# Substitutions in a nanobody against a Hahella transcriptional regulator

The target is a predicted transcriptional regulator from Hahella, possibly just one domain of it: MYIGKLAKLTGTTPKAIRHYEALGLLPEPQRREKYRVYSDDDVEAVTLIKQAQSLGFKLSELRKLVEGVNVSEGFPFDAAIAMVKLKRETLHEEMQAIQSLDKRLKQLQEDLQNSSCRC

The starting nanobody, numbered sequentially along the chain: DVQLQESGGGSVQAGGSLTLSCTASGLIRHIIRSGWYRQAPGKERELIATIYLGGLIYYKDSVQGRFIITRDNTGDNTKSTVTLQMNRLKPEDTAVYYCNTRSGRTGKDTWGQGTRVTVSS

Folding the sequences together gives this model.
């Protein structure tokens, strides 16, 4: 299939697909004359990249993971686990910051209500 | 490395449901990807669904929303069972269905023997 159909099937754009190729997240496509030709494996790969991004992973993080792949060592399980753990730690810190801000706003709201009281 | 045993399949009327099962045994802790392919008569084998380590899932567009892939590993990590629930079956779903697993250690694929599914109109 050509890049237009790949983009449609995956809910992406040809520009995004070319960007994934440039980052090494997709293999260099086969060509029929001067046109890029893609397979079901490419549909699967683009789908996975989009799912990882929806979990909050940046393309730069995904690139670092794949750059660490060595054919003699197989899939980089330890690096992938570490990347996920770090992402979860970052999210937890953000959740705590949001809770702290809400608590401060609650106190401000109470202070304003008390000051407006004619008791 | 791993041994695959497929089960399920058979004949069903259009609109019906079937469940395919694939149980892997042996060195299952290295499996990073499991999935299902199918081959209709006179056609090339096509990928229809995969499930990855971590639970990321791919579906081919033609089965999205009708097929559900799940994975259940035993607590001692001796067996991994991948299930394909096929709902609202159509005559065009008639094919031989193949289970596939990929080792993260070797990159090697292991294939099941194939399971026949027939959907009559």
């Amino acid at each position: 299939m050509y890049i237009g159909k790949l983009a449609k099937l995956t809910g992406t754009t040809p520009k995004a697909i070319r960007h994934y190729e440039a980052l090494g997240l997709l293999p260099e496509p086969q060509r029929r004359e001067k046109y890029r030709v893609y397979s079901d494996d490419d549909v699967e790969a683009v789908t996975l990249i989009k799912q990882a991004q929806s979990l909050g992973f940046k393309l730069s993080e995904l690139r670092k993971l794949v750059e660490g792949v060595n054919v003699s060592e197989g899939f980089p399980f330890d690096a992938a686990i570490a990347m996920v753990k770090l992402k979860r730690e970052t999210l937890h810190e953000e959740m705590q910051a949001i809770q702290s801000l809400d608590k401060r706003l609650k106190q401000l709201q109470e202070d304003l209500q008390n000051s407006s009281c004619r008791c | 490395d791993v041994q695959l045993q497929e089960s399920g399949g058979g004949s069903v009327q259009a609109g019906g449901s079937l469940t395919l099962s694939c149980t892997a045994s042996g060195l299952i802790r290295h499996i990073i990807r499991s999935g299902w392919y199918r081959q209709a008569p006179g056609k090339e084998r096509e990928l229809i669904a995969t499930i990855y380590l971590g639970g990321l899932i791919y579906y081919k567009d033609s089965v999205q929303g009708r097929f559900i892939i799940t994975r259940d590993n035993t607590g001692d990590n001796t067996k991994s069972t991948v299930t394909l629930q096929m709902n609202r079956l159509k005559p065009e779903d008639t094919a031989v269905y193949y289970c596939n697993t990929r080792s993260g250690r070797t990159g090697k694929d292991t294939w099941g023997q194939g399971t026949r599914v027939t959907v009559s109109s």

All structures and effects here come from computer predictions of the binding interface, and none is measured.

## 1. L56K

Does the L56K variant hold on to the target more tightly than the starting design? Seemingly not; its predicted grip loosens. The binder's L56, in CDR2, rests against target L48 and Q51. With lysine there, the prediction finds no convincing way to dock the two proteins. A charged tip is probably a poor partner for the greasy side chain of target L48.

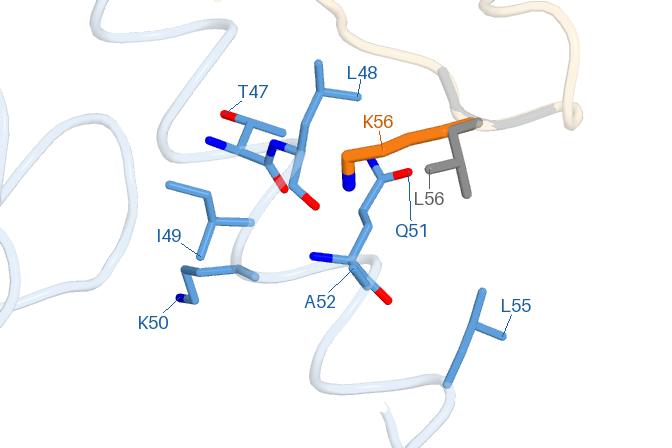
L56K laid onto the earlier pose, with the old side chain in gray, the new one in orange and nearby target residues, including L48, Q51, A52 and L55, in blue. Only one of the repeated predictions is pictured each time, with dashes for its possible hydrogen bonds; the discussion ignores those that don't recur across predictions.

## 2. Y52R

Does Y52R leave binding intact? Yes, and it is predicted to improve it. The CDR2 tyrosine hydrogen-bonds to target E44 and leans on E44 and L48. Arginine keeps the L48 contact and forms a salt bridge with E44, a natural match for that acidic side chain.

Elsewhere, binder R33 gains a salt bridge and Y37 a hydrogen bond to target D41, and binder L47 meets target D40. Binder L53 and D61 lose touch with target F77 and L9, respectively. The benefit may therefore extend beyond the new charge pair. Y52R is carried forward into the running best.

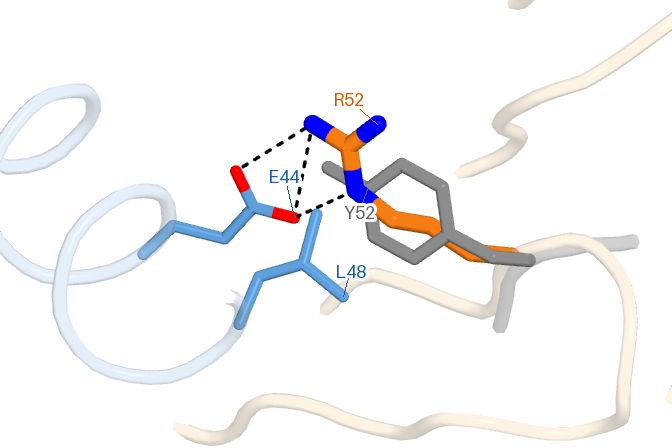
Y52R beside target E44 and L48.

## 3. L56I

If L56I were the only difference from the running best, would binding remain the same? No, it is predicted to fall sharply. Leucine lies against target L48 and Q51, whereas its isomer yields no reliable pose. Isoleucine branches right next to the backbone, so shape seems to matter here as well as hydrophobicity.

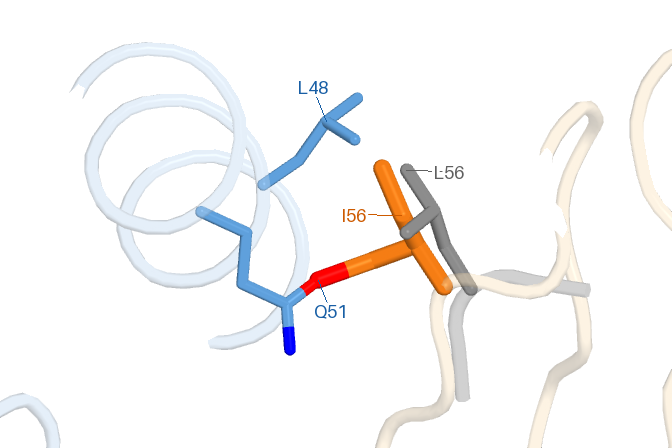
L56I beside target L48 and Q51.

## 4. G104F

What's the binding outcome of G104F? A large predicted reduction. The binder's G104, in CDR3, makes a backbone-to-backbone hydrogen bond with F75 in a target loop. With phenylalanine, no credible complex emerges. Such a bond brings two main chains close together, which may leave no room for a ring.

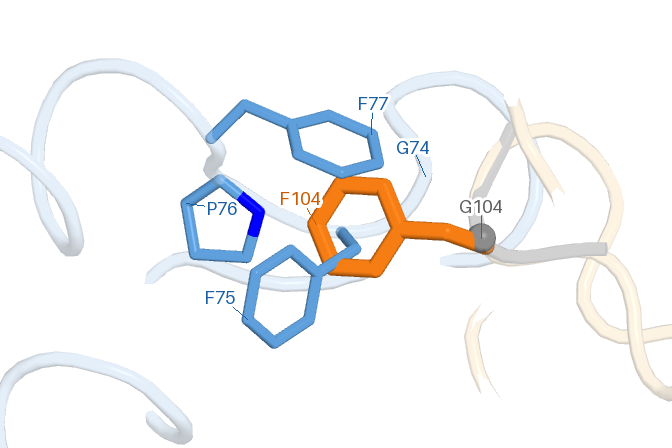
G104F laid onto the earlier pose, near target G74, F75, P76 and F77.

## 5. I57F

Does the I57F variant lose affinity for the target? No, it gains predicted affinity. Both isoleucine and phenylalanine at this CDR2 position hydrogen-bond to target Q51 through their backbone. The only added contact is elsewhere, with binder D61 returning to target L9, so the local contacts don't explain the gain. I57F joins Y52R in the running best.

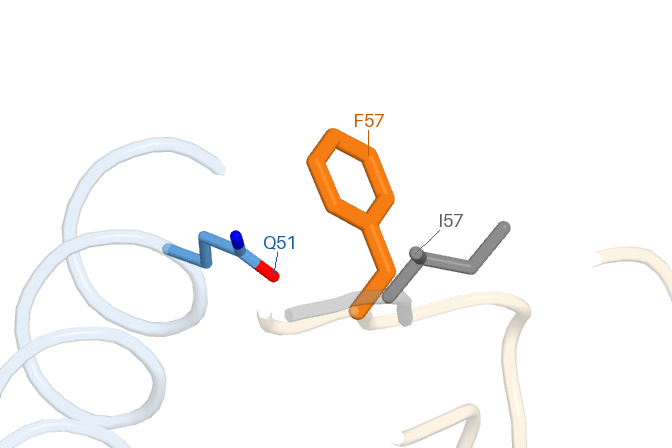
I57F beside target Q51.

## 6. L56F

Does the L56F variant hold on to the target more tightly? Seemingly yes, going by the prediction. Leucine reaches target L48 and Q51, and phenylalanine keeps both while adding A52 and L55. These residues span about two turns of one helix and form a mostly nonpolar strip. A broad, flat ring plausibly covers that strip in a way that neither lysine nor isoleucine can. The running best now carries Y52R+L56F+I57F.

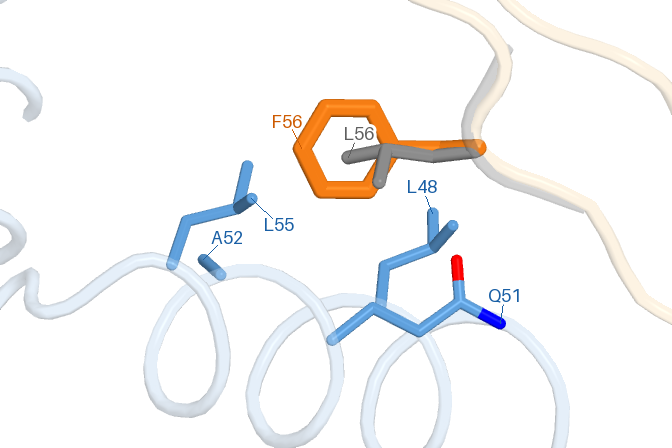
L56F beside target L48, Q51, A52 and L55.

## 7. Y58W

Does Y58W leave binding intact? No, it severely impairs predicted binding. The CDR2 tyrosine sits on target V43 and E44, but tryptophan finds no lasting contact, and the nanobody shifts position.

Binder I32 leaves target F75, and binder L47 leaves target E44. The new arrangement has some attractions, including a salt bridge from binder R102 to target D41 and the separation of binder E46 from the like-charged target D40, but they don't compensate. The double ring may be too large for tyrosine's place.

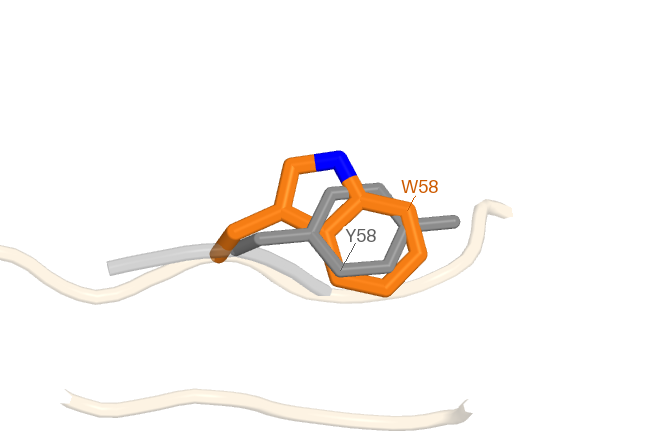
Y58W with the earlier binder laid onto the variant's pose and no target residue near enough to be drawn.

## 8. F57W

If F57W were the only difference from the running best, would binding remain the same? Yes, it is expected to stay about level. The backbone hydrogen bond to target Q51 survives, and the larger ring adds no contact. A bond made by the main chain can tolerate different side chains, which may explain the indifference. F57 stays.

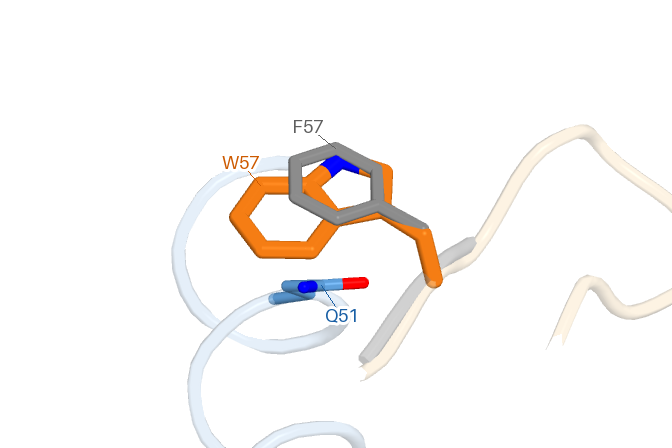
F57W beside target Q51.

## 9. R105H

What's the binding outcome of R105H? No meaningful shift in the prediction. This CDR3 arginine only grazes target G74 and F77. Histidine settles against F77, but the closer contact brings no clear benefit, and the binder keeps R105.

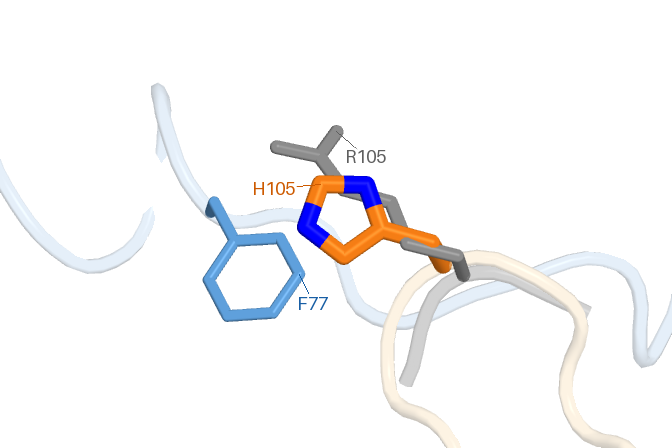
R105H beside target F77.

## 10. R105K

Does the R105K variant lose affinity for the target? No, predicted affinity is preserved. Lysine brushes target E73 and G74, where arginine brushes G74 and F77. With three residues performing alike, binder position 105 looks peripheral, and the running best is unchanged.

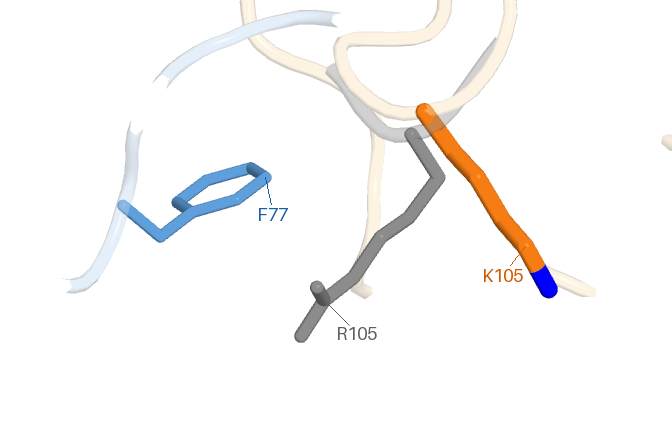
R105K near target F77.

## 11. I32V

Does the I32V variant hold on to the target more tightly? Seemingly not; its predicted grip stays similar. The binder's I32, in CDR1, nestles against target F75 and F77. Valine is one carbon smaller and still reaches both rings, so either branched hydrophobic residue appears to serve. I32 is retained.

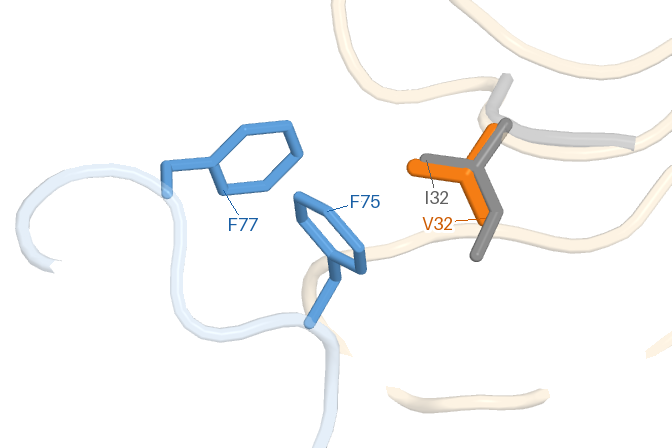
I32V beside target F75 and F77.

## 12. Y58L

Does Y58L leave binding intact? No, the modelled binding suffers badly. In place of tyrosine's contacts with target V43 and E44, there is no dependable docking at all. Leucine is hydrophobic, but it may lack the reach and flat face needed to lie across this part of the helix.

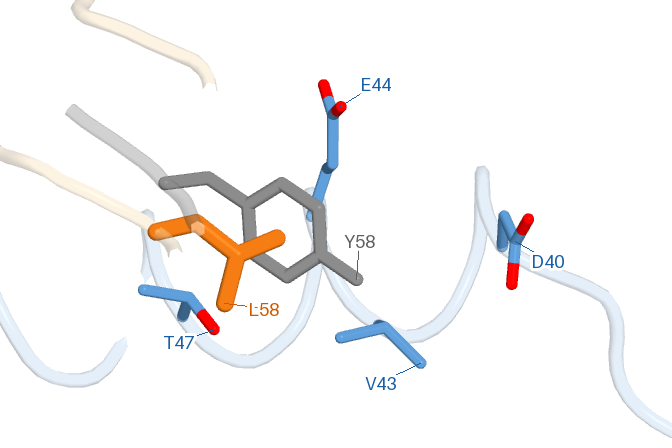
Y58L near target D40, V43, E44 and T47.

## 13. Y58V

If Y58V were the only difference from the running best, would binding remain the same? No, the prediction shows a steep decrease. Valine is shorter still, and again no trustworthy pose replaces the one with tyrosine on target V43 and E44. Since both larger and smaller residues fare poorly, the site seems to demand a particular size and shape.

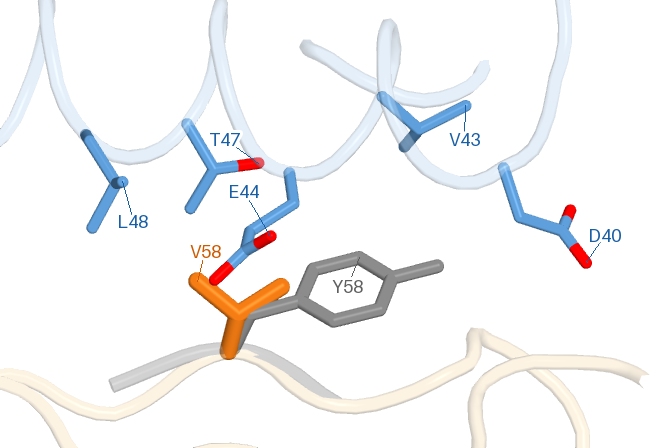
Y58V laid onto the earlier pose, near target D40, V43, E44, T47 and L48.

## 14. G104L

What's the binding outcome of G104L? A heavy reduction in predicted binding. Glycine pairs with the backbone of target F75, while the leucine variant has no well-defined bound position. The trouble with phenylalanine is evidently not peculiar to rings, and bulk is a likely common cause.

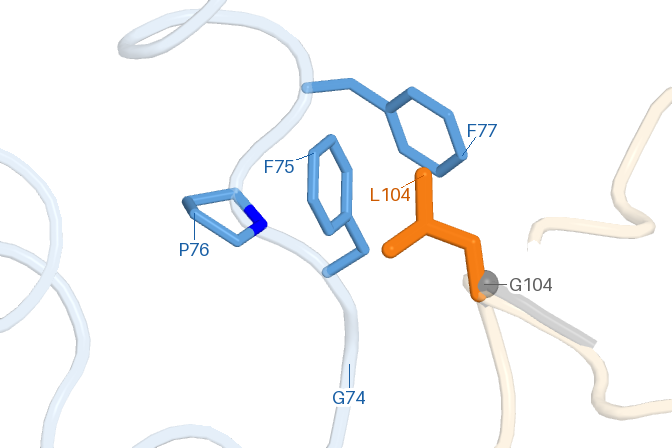
G104L laid onto the earlier pose, near target G74, F75, P76 and F77.

## 15. T106D

Does the T106D variant lose affinity for the target? No, computed affinity holds steady. This CDR3 threonine has no consistent contact with the target, and aspartate only skims target V71 and G74. The added charge probably remains mostly in solvent, where it matters little. T106 stays.

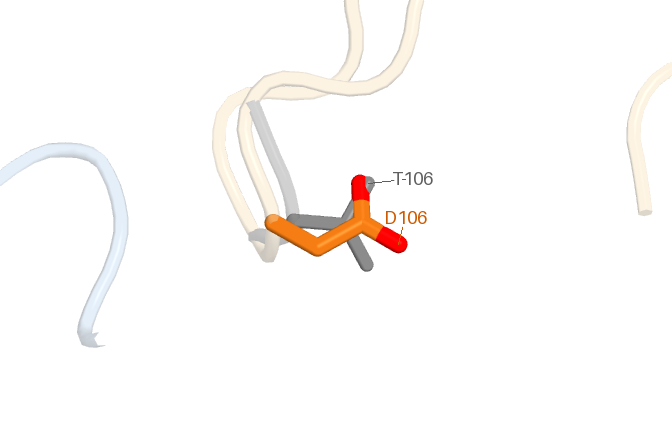
T106D, with no target residue close enough to be drawn.

## 16. Y58F

Does the Y58F variant hold on to the target more tightly? Seemingly not; the modelled grip is much the same. Phenylalanine lies on target V43 and E44 just as tyrosine does. Set beside tryptophan, leucine and valine, this suggests that the single six-membered ring is what counts and the hydroxyl is dispensable. The running best keeps Y58.

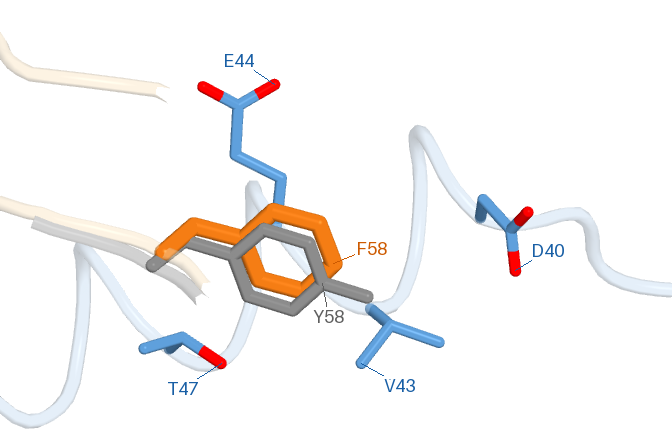
Y58F near target D40, V43, E44 and T47.

## 17. G104I

Does G104I leave binding intact? No, it greatly weakens predicted binding. As with phenylalanine and leucine, the pose that holds glycine against the backbone of target F75 gives way to no convincing alternative. Branching beside the main chain could both crowd the target and restrict the shape of CDR3.

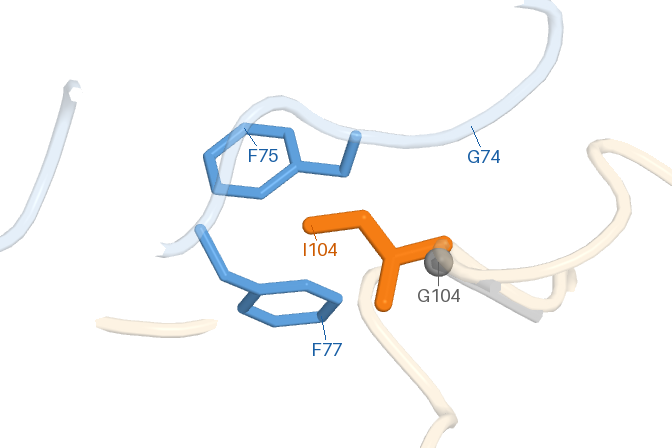
G104I laid onto the earlier pose, near target G74, F75 and F77.

## 18. G104S

If G104S were the only difference from the running best, would binding remain the same? No, it is predicted to decrease, though less than with the bulkier residues. Serine keeps the backbone hydrogen bond to target F75 and also touches target F77. Binder L53 now meets F77 too, while binder I32 loses it. Even a small side chain seems to disturb the fit, or perhaps the loop needs a backbone shape that comes most easily to glycine.

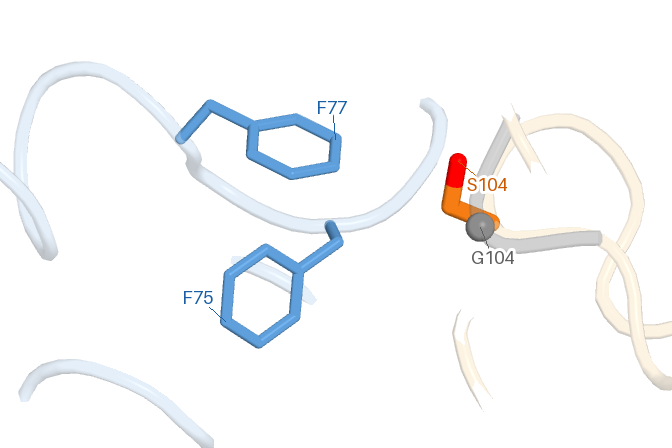
G104S beside target F75 and F77.

## 19. R52W

What's the binding outcome of R52W? A predicted improvement. Arginine forms a salt bridge with target E44 and contacts target L48. Tryptophan trades the salt bridge for a hydrogen bond and lies against both residues, while binder F57 gains packing against target Q51.

A positive charge is thus not required here. Tyrosine makes the same kinds of contact, but tryptophan's broader ring may cover the surface better while still offering E44 a donor. R52W is carried forward.

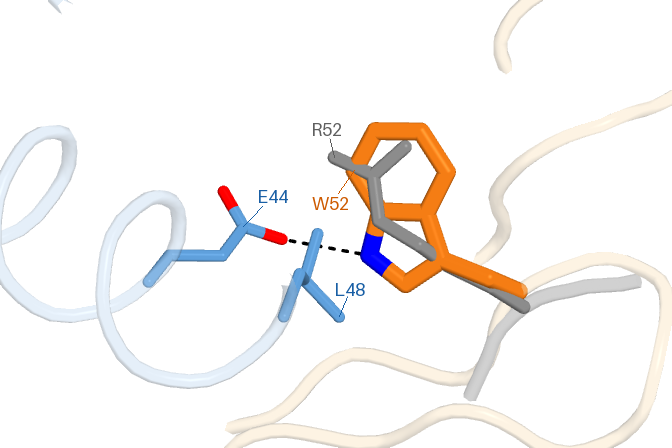
R52W beside target E44 and L48.

## What this target wants from a binder

The best design overall differs from the start by Y52W+L56F+I57F, all in CDR2. It is predicted to bind far better, with a confidently modelled interface.

Its sequence is: DVQLQESGGGSVQAGGSLTLSCTASGLIRHIIRSGWYRQAPGKERELIATIWLGGFFYYKDSVQGRFIITRDNTGDNTKSTVTLQMNRLKPEDTAVYYCNTRSGRTGKDTWGQGTRVTVSS

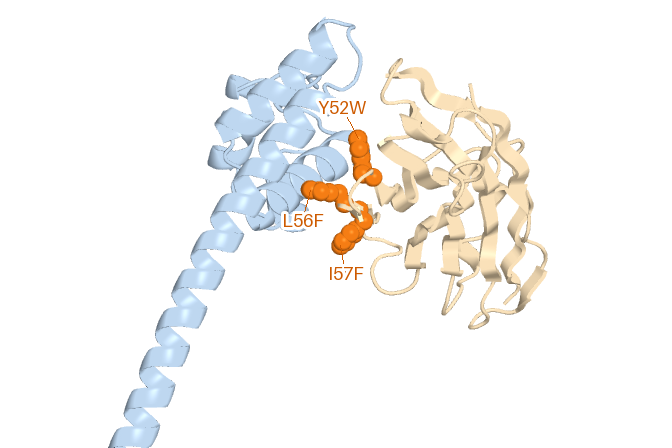
The whole final complex, with the target in pale blue, the binder in pale orange and the side chains that differ from the start as orange spheres.

The predictions favor aromatic CDR2 residues along the target helix from V43 to L55. Binder position 52 does best with tryptophan, which hydrogen-bonds to target E44 and covers L48. Position 56 prefers phenylalanine, which extends to target A52 and L55, and lysine and isoleucine are best avoided there. Position 57 bonds through its backbone to target Q51 and does equally well with phenylalanine or tryptophan. Position 58 needs tyrosine or phenylalanine over target V43 and E44, with tryptophan, leucine and valine all costly.

At the target's loop, the predictions favor glycine at binder position 104, paired with the backbone of target F75. Every replacement tried is worse, especially the bulky ones. Nearby, binder position 32 accepts isoleucine or valine against target F77, and positions 105 and 106 tolerate the substitutions tried without gaining from them.

Polar contacts complete the modelled interface: binder R33 and T50 engage target E44, and binder K60 pairs with target D40. These positions are untested, as is binder E46, which sits close to the like-charged D40. Overall, the predictions favor well-fitted rings on the helix, hydrogen-bond donors around its acidic residues and no side chain where the two backbones meet.